A nanobody against a bacterial HIT-like protein

The surface covered by this nanobody lay across two parts of its target, a bacterial HIT-like protein. One was formed by the N-terminal helix, the loop following it and some nearby strand residues, many of them hydrophobic. The other was a face of the C-terminal helix, rich in acidic side chains. All structures and outcomes described here came from computation, and none was measured at the bench.

The target sequence was: MSSIFTKIINGEIPSYKIYENEKVYAFLDIHPATRGHTLVVPKIEVDYFADVPADYATALMTAAQTISKALDQATGCKRTQLIIAGRDVPHTHIHLIPSENIGDIRTSDTLTFSDEEMEDIQEKIIAFL

The starting nanobody sequence was: EVQLVESGGGLVQPGRSLTLSCAASGFTISTYRMGWYRQAPGKQRELVAAIRRRNINYVDSVRGRFTISRDNAKNSIYLQMNSLRPEDTALYYCARVKINWYYWSSGDYWGQGTQVTVSS

Predicted complex (target, then binder):
């Protein structure tokens, strides 16, 4: 049975898409730690980051760099922080969290945004890609 | 009372086109995510397309063939289905869509459905 992120990649579950190439898909987290919190996932279903093939790991990090610069500009944060934890969904995902403080990476403390607010930040991020 | 009424289904030959319509009442569609789902016999309901403002989503199997659109003045959404295939045969539902990663159904209001049958 495919993961929820595989379903998002193939369009079975709608998402606020940010970025896509042949190996990588990125979209807004719907339970964000901060405004603009983005997930970057490989288009192959591998649970543990350490098991991700080298070419996909490279593509993930390259995309994460590109998206982080766009997030910094779109949100005005001090710095986008990157974390790989992988507890809730058995599909490797990089969290990109626009942050003012190191503690903003606490993914258990989530915010709620309306569809309009999510689309507004989505559009701003895309404008800087 | 919220109502969603689908229309436009029918029997068509492979390669042909159909346009589905969904008229909404009891709420204004312009501020909500609206979508089309389909359910083939013995299968779970799957998302086909969704739209909110400029955010449009398609399932891979229909991308490039189907187009979702919205008419806020008529409080309606449409699904233009081109190059129809037998595997597109299903009951098509209009829905108000919530993004929910943890359940297989992401709609909170549904229409009764309109049947699309593609066969030679």
């Amino acid at each position: 049975m495919s993961s929820i992120f595989t379903k998002i990649i193939n369009g079975e579950i709608p998402s606020y898409k940010i970025y896509e190439n042949e190996k990588v898909y990125a979209f807004l987290d719907i339970h964000p730690a901060t405004r603009g919190h983005t997930l970057v996932v490989p288009k192959i279903e591998v649970d543990y980051f350490a098991d991700v093939p080298a070419d996909y790991a490279t593509a993930l990090m390259t995309a994460a760099q590109t998206i982080s610069k766009a997030l910094d500009q779109a949100t005005g944060c001090k710095r986008t922080q990157l974390i790989i934890a992988g507890r809730d969904v058995p599909h490797t995902h990089i969290h990109l969290i626009p942050s003012e403080n190191i503690g903003d990476i606490r993914t258990s403390d989530t915010l709620t945004f309306s569809d309009e607010e999510m689309e507004d930040i989505q559009e701003k991020i895309i404008a800087f890609l | 009372e919220v109502q969603l009424v689908e229309s436009g289904g029918g029997l068509v030959q492979p390669g042909r086109s159909l346009t589905l319509s969904c008229a909404a009442s009891g709420f204004t569609i312009s501020t909500y995510r609206m979508g089309w789902y389909r359910q083939a016999p013995g299968k779970q309901r799957e998302l086909v397309a969704a739209i909110r403002r400029r955010n449009i989503n398609y399932v891979d199997s229909v991308r490039g063939r189907f187009t979702i659109s919205r008419d806020n003045a008529k409080n309606s959404i449409y699904l233009q289905m081109n190059s129809l295939r037998p595997e597109d045969t299903a009951l098509y539902y209009c829905a108000r869509v919530k993004i929910n990663w943890y359940y297989w159904s992401s709609g909170d209001y549904w229409g009764q459905g309109t049947q699309v049958t593609v066969s030679s």

Residues are numbered sequentially along each chain, with no antibody numbering scheme. Each candidate carried a single mutation and was compared with the parent sequence, meaning the best design up to that point.

The first candidate carried R33E in CDR1, where the arginine hydrogen-bonded to target Y16 and formed a salt bridge with target E119. Computed binding went down sharply, and the starting design remained the parent. The mutant could not be placed on the target with any confidence, so there were no new contacts to inspect. A carboxylate so near the acidic helix would probably be repelled.

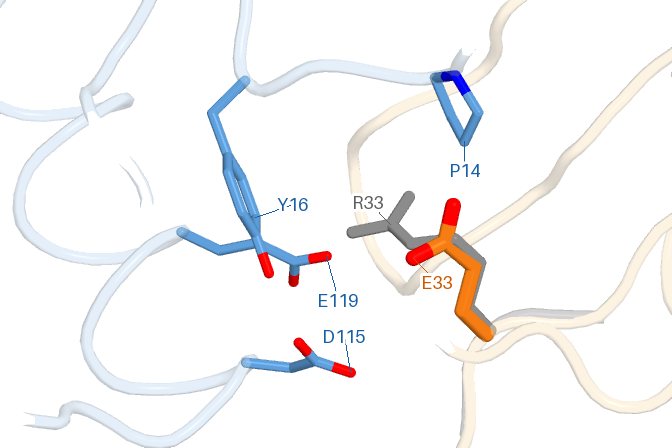
R33E is laid onto the earlier design's pose near target P14, Y16, D115 and E119, with the old side chain gray, the new one orange and target residues blue. Dashes in these pictures mark polar contacts in a single prediction; only those that persist from model to model count as bonds in the text.

Next came S105D, at a CDR3 serine that had no consistent contact with the target. This candidate was far superior by the score and became the parent sequence. The aspartate found no consistent partner either. Elsewhere, binder N55 gained a hydrogen bond to target E119, while binder R33 lost its salt bridge to that residue. These shifts did not explain so large a gain, and an effect on the conformation of CDR3 was only a possibility.

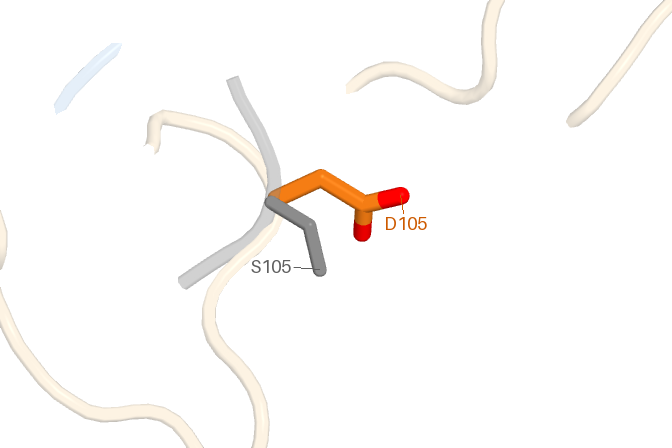
S105D is shown with no target residue close enough to be drawn.

In CDR2, N57L replaced an asparagine that hydrogen-bonded to the backbone of target G11 and rested against target P14. The mutation was computed to be highly unfavorable and was dropped. No reliable binding geometry emerged for it. Leucine is close to asparagine in size but has no polar group, so the likely cost was the hydrogen bond that helped locate CDR2 on the target loop.

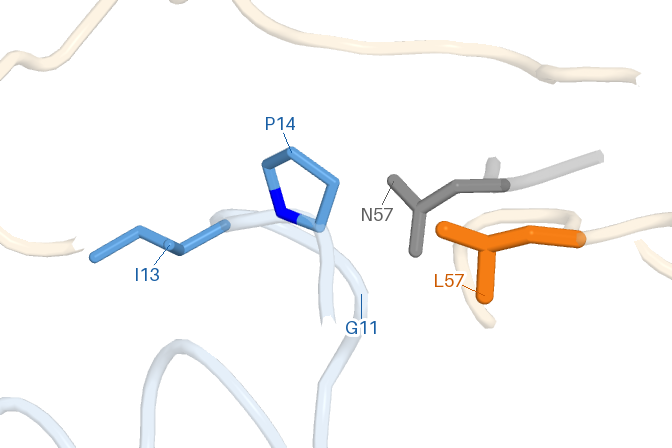
N57L is shown with target G11, I13 and P14.

W104I changed a CDR3 tryptophan that only grazed target K7. Computed binding went up, and I104 joined D105 in the parent sequence. The isoleucine was just as marginal a partner for K7, and the hydrogen bond from binder N55 to target E119 disappeared. The contacts gave no clear reason for the improvement, although a smaller hydrophobic side chain may have been easier to accommodate there.

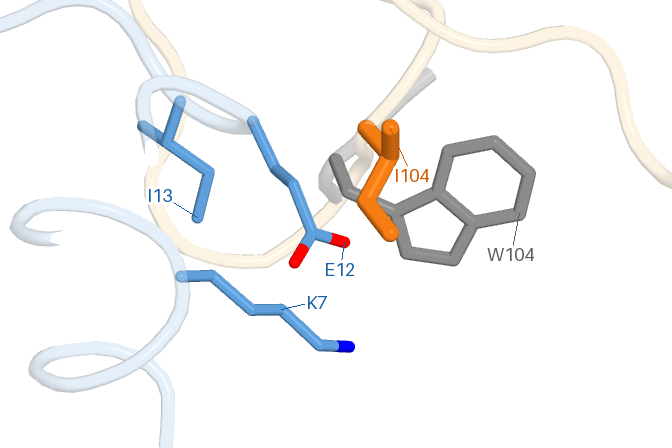
W104I is shown with target K7, E12 and I13.

Also in CDR3, N100M replaced an asparagine in slight contact with target I13. The candidate was expected to be a much weaker binder, and the parent was kept. Methionine brushed target I13 and I30 without packing firmly against either, which did not account for the loss. The asparagine might have supported the local shape of the loop, a role that would not show up as a target contact.

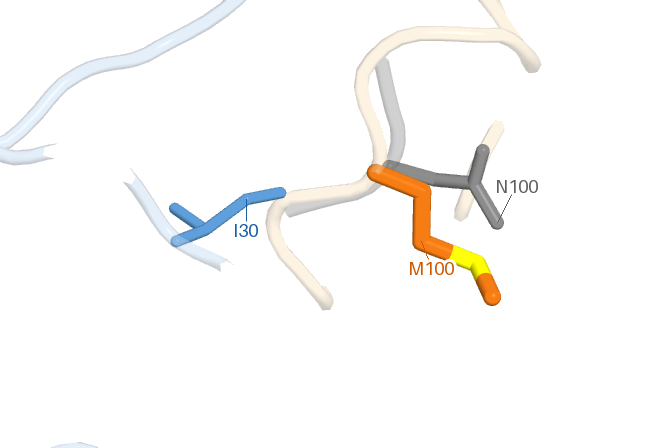
N100M is shown beside target I30.

The CDR2 mutation R53K exchanged one basic residue for another at a position that, in the parent, formed salt bridges with target E119, D120 and E123. Computed binding was essentially unchanged, so R53 stayed. The lysine made only glancing contact with target E116 and E119. Salt bridges at a protein surface compete with water and often contribute little, and the retained positive charge may have been enough beside this helix.

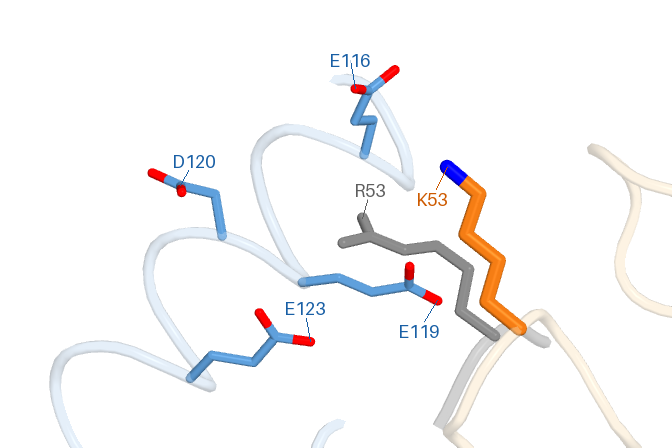
R53K is shown with target E116, E119, D120 and E123.

V97T put a hydroxyl in place of a methyl group on a CDR3 valine that just reached target P14. By the score, the candidate was level with the parent, and it was not adopted. Threonine had no persistent contact with the target. The valine's light touch had presumably been worth little, and the similar branched shape probably left the loop undisturbed.

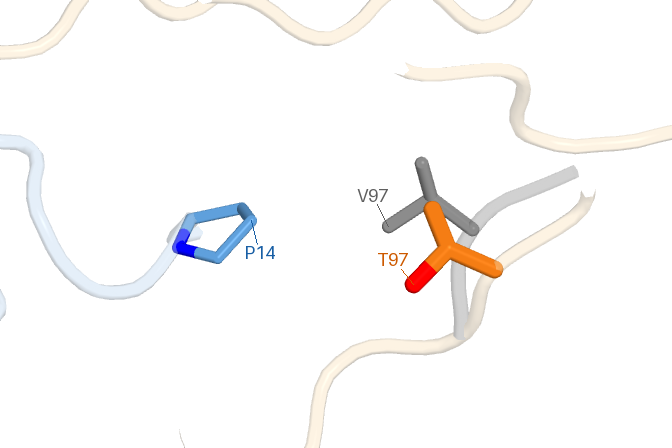
V97T is shown beside target P14.

W101V altered the CDR3 tryptophan that packed among target I4, F5, I8, F27, D29, I30 and L39. This candidate was far inferior by the score and was set aside. Valine retained only a faint contact with target I30. Although hydrophobic, it was apparently much too short to fill the pocket between the N-terminal helix and the strands, where the indole ring had covered a broad nonpolar surface.

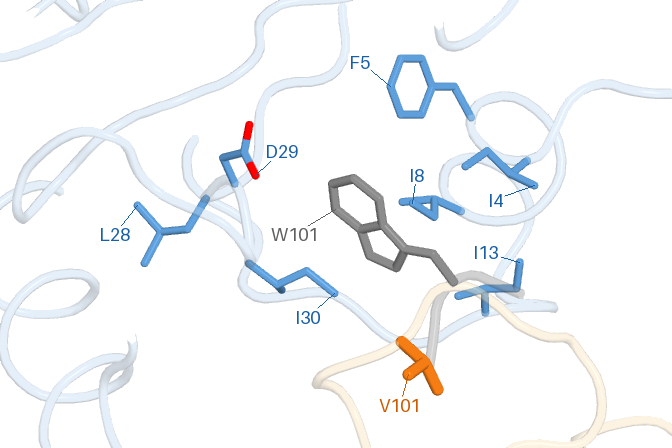
W101V is shown with target I4, F5, I8, I13, L28, D29 and I30.

At the end of CDR2, V59Y replaced a valine lying against target G11 and E12. The mutation was computed to be unfavorable, and valine was retained. The tyrosine packed against target N10 and E12, no longer against G11, and binder framework residue E46 now sat close to target E12. The larger ring may have shifted the fit against the loop, bringing those negative charges together.

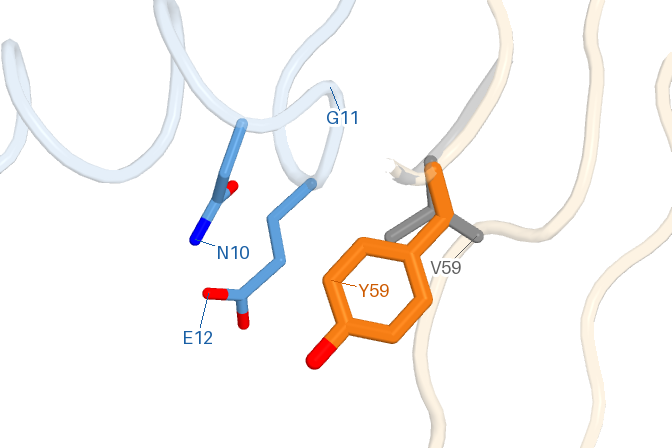
V59Y is shown with target N10, G11 and E12.

R33E was then tried in the parent carrying I104 and D105, where R33 hydrogen-bonded to target Y16 and formed salt bridges with target D115 and E119. Once again computed binding went down steeply, and the parent stood. As before, the prediction did not settle on a trustworthy complex. The same result in both backgrounds was consistent with repulsion between the glutamate and the acidic helix.

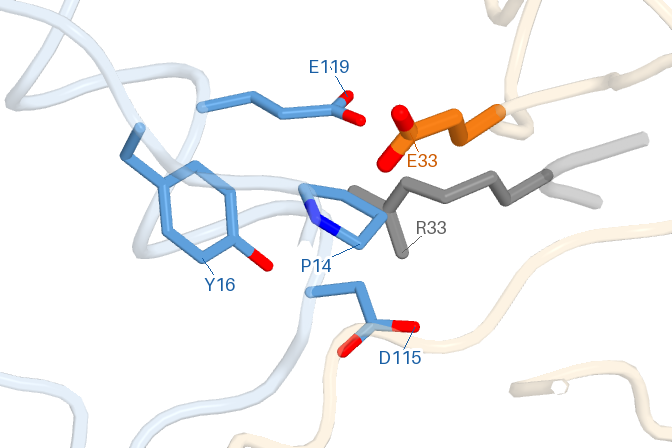
R33E is shown with target P14, Y16, D115 and E119.

R33W replaced the same arginine, with its hydrogen bond to target Y16 and its salt bridges to the helix, by a neutral aromatic residue. This candidate was expected to be a stronger binder, and W33 entered the parent sequence. The tryptophan still hydrogen-bonded to Y16 and also packed against target P14 and Y16. Nearby, binder A50 gained packing against P14, and binder N57 against target G11. Covering this part of the loop seemed to more than repay the lost salt bridges. It also suggested that glutamate had suffered from its own charge or poor packing, since a positive charge was not required here.

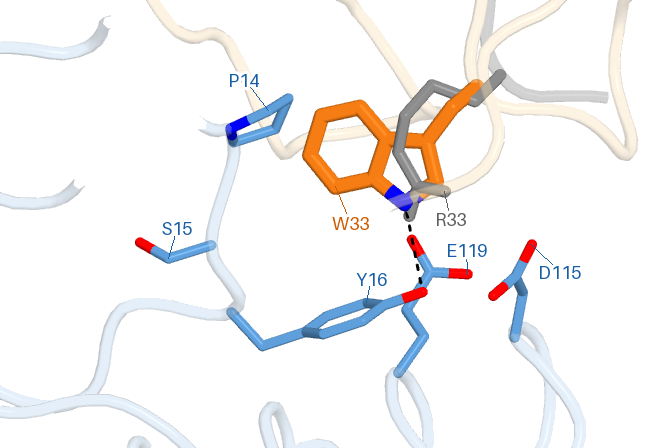
R33W is shown with target P14, S15, Y16, D115 and E119.

Back in CDR2, R54K changed an arginine that formed a salt bridge with target E123. The mutation was computed to be about neutral and was not carried forward. Lysine lay at the edge of contact with target E119 and E123, without a salt bridge, which implied that this particular ion pair had added little.

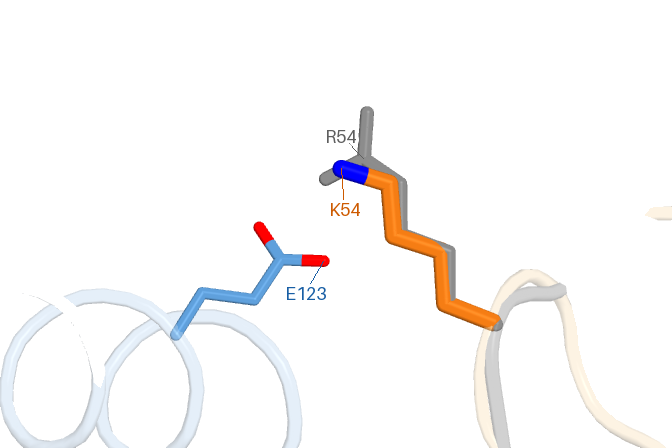
R54K is shown beside target E123.

W101I placed isoleucine at the CDR3 position whose tryptophan occupied the pocket lined by target I4, F5, I8, F27 and their neighbors. Computed binding went down by a wide margin, so W101 remained. Isoleucine packed only against target I30, and binder A50 lost its contact with target P14. Like valine, it probably lacked the reach and the broad, flat surface needed to span the pocket.

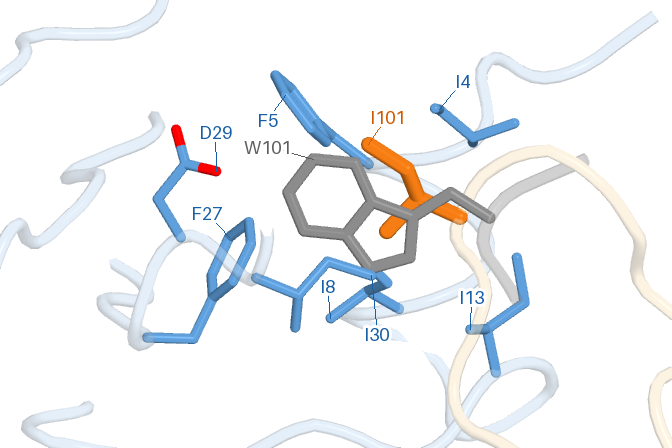
W101I is shown with target I4, F5, I8, I13, F27, D29 and I30.

With R54N, the CDR2 arginine paired with target E123 gave way to a short, uncharged amide. The candidate was neither clearly superior nor inferior by the score, and the parent was unchanged. Asparagine only skimmed target E119 and E123. Taken with the lysine result, this suggested that neither the salt bridge nor the charge at position 54 mattered much.

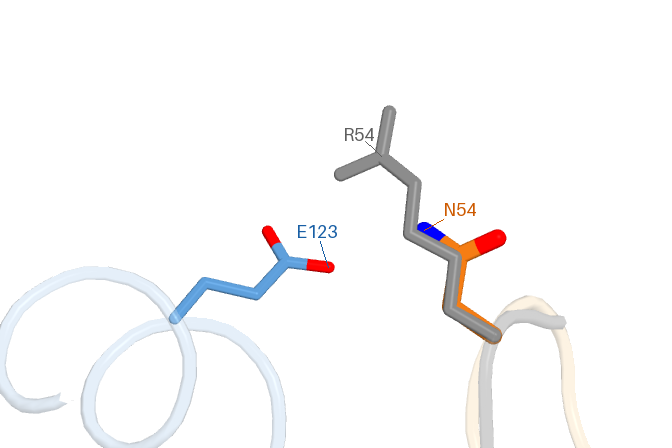
R54N is shown beside target E123.

R52N made the same substitution at a CDR2 arginine that lay against target D115 and formed a salt bridge with target E119. Computed binding held about steady, and R52 was kept. The asparagine hydrogen-bonded to E119 and packed against it. Binder R53 gained a salt bridge with target D120, binder R54 packed against target E123 and binder V59 against target E12, while binder N57 lost its packing on target G11. The new hydrogen bond and these adjustments plausibly offset the missing arginine.

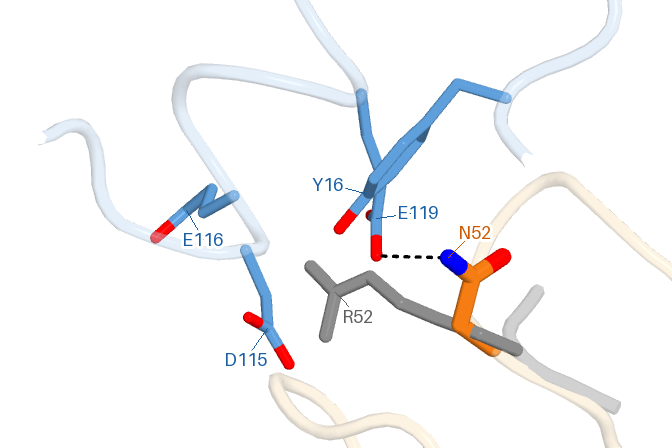
R52N is shown with target Y16, D115, E116 and E119.

The best design overall carried R33W, W104I and S105D. It was far superior to the starting design by the score, and its interface was predicted with confidence. In that complex, binder I104 packed against target I13.

Its sequence was: EVQLVESGGGLVQPGRSLTLSCAASGFTISTYWMGWYRQAPGKQRELVAAIRRRNINYVDSVRGRFTISRDNAKNSIYLQMNSLRPEDTALYYCARVKINWYYIDSGDYWGQGTQVTVSS

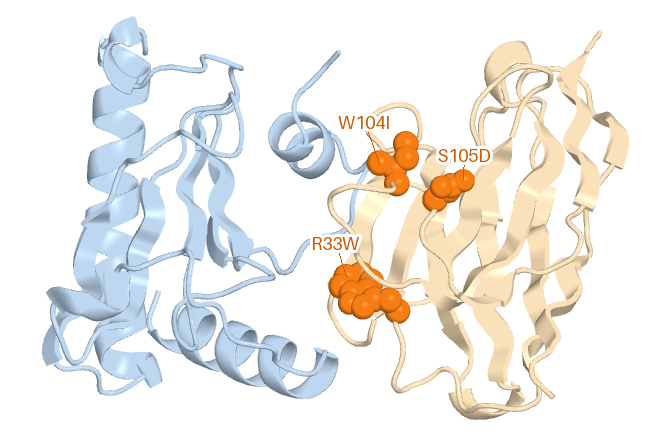
The whole final complex is shown with the target pale blue, the binder pale orange and the side chains that differ from the start as orange spheres.

Against this target, the predictions favored a binder anchored in the hydrophobic pocket and fitted closely to the adjacent loop. Binder position 101 called for tryptophan, reaching from target I4, F5 and I8 across to F27, I30 and L39. Position 33 did best with a tryptophan that covered target P14 and Y16 while hydrogen-bonding to Y16. Position 57 favored an asparagine able to bond to the backbone of target G11, and position 59 a compact valine. In CDR3, N100, I104 and D105 were preferred for reasons the contacts left unclear. Facing the acidic helix, binder positions 52, 53 and 54 each tolerated the basic or neutral polar replacements tried, though only one was changed at a time. The changes to avoid, by these predictions, were a negative charge at 33, a nonpolar substitute at 57, a bulky ring at 59, methionine at 100 and a smaller aliphatic side chain at 101.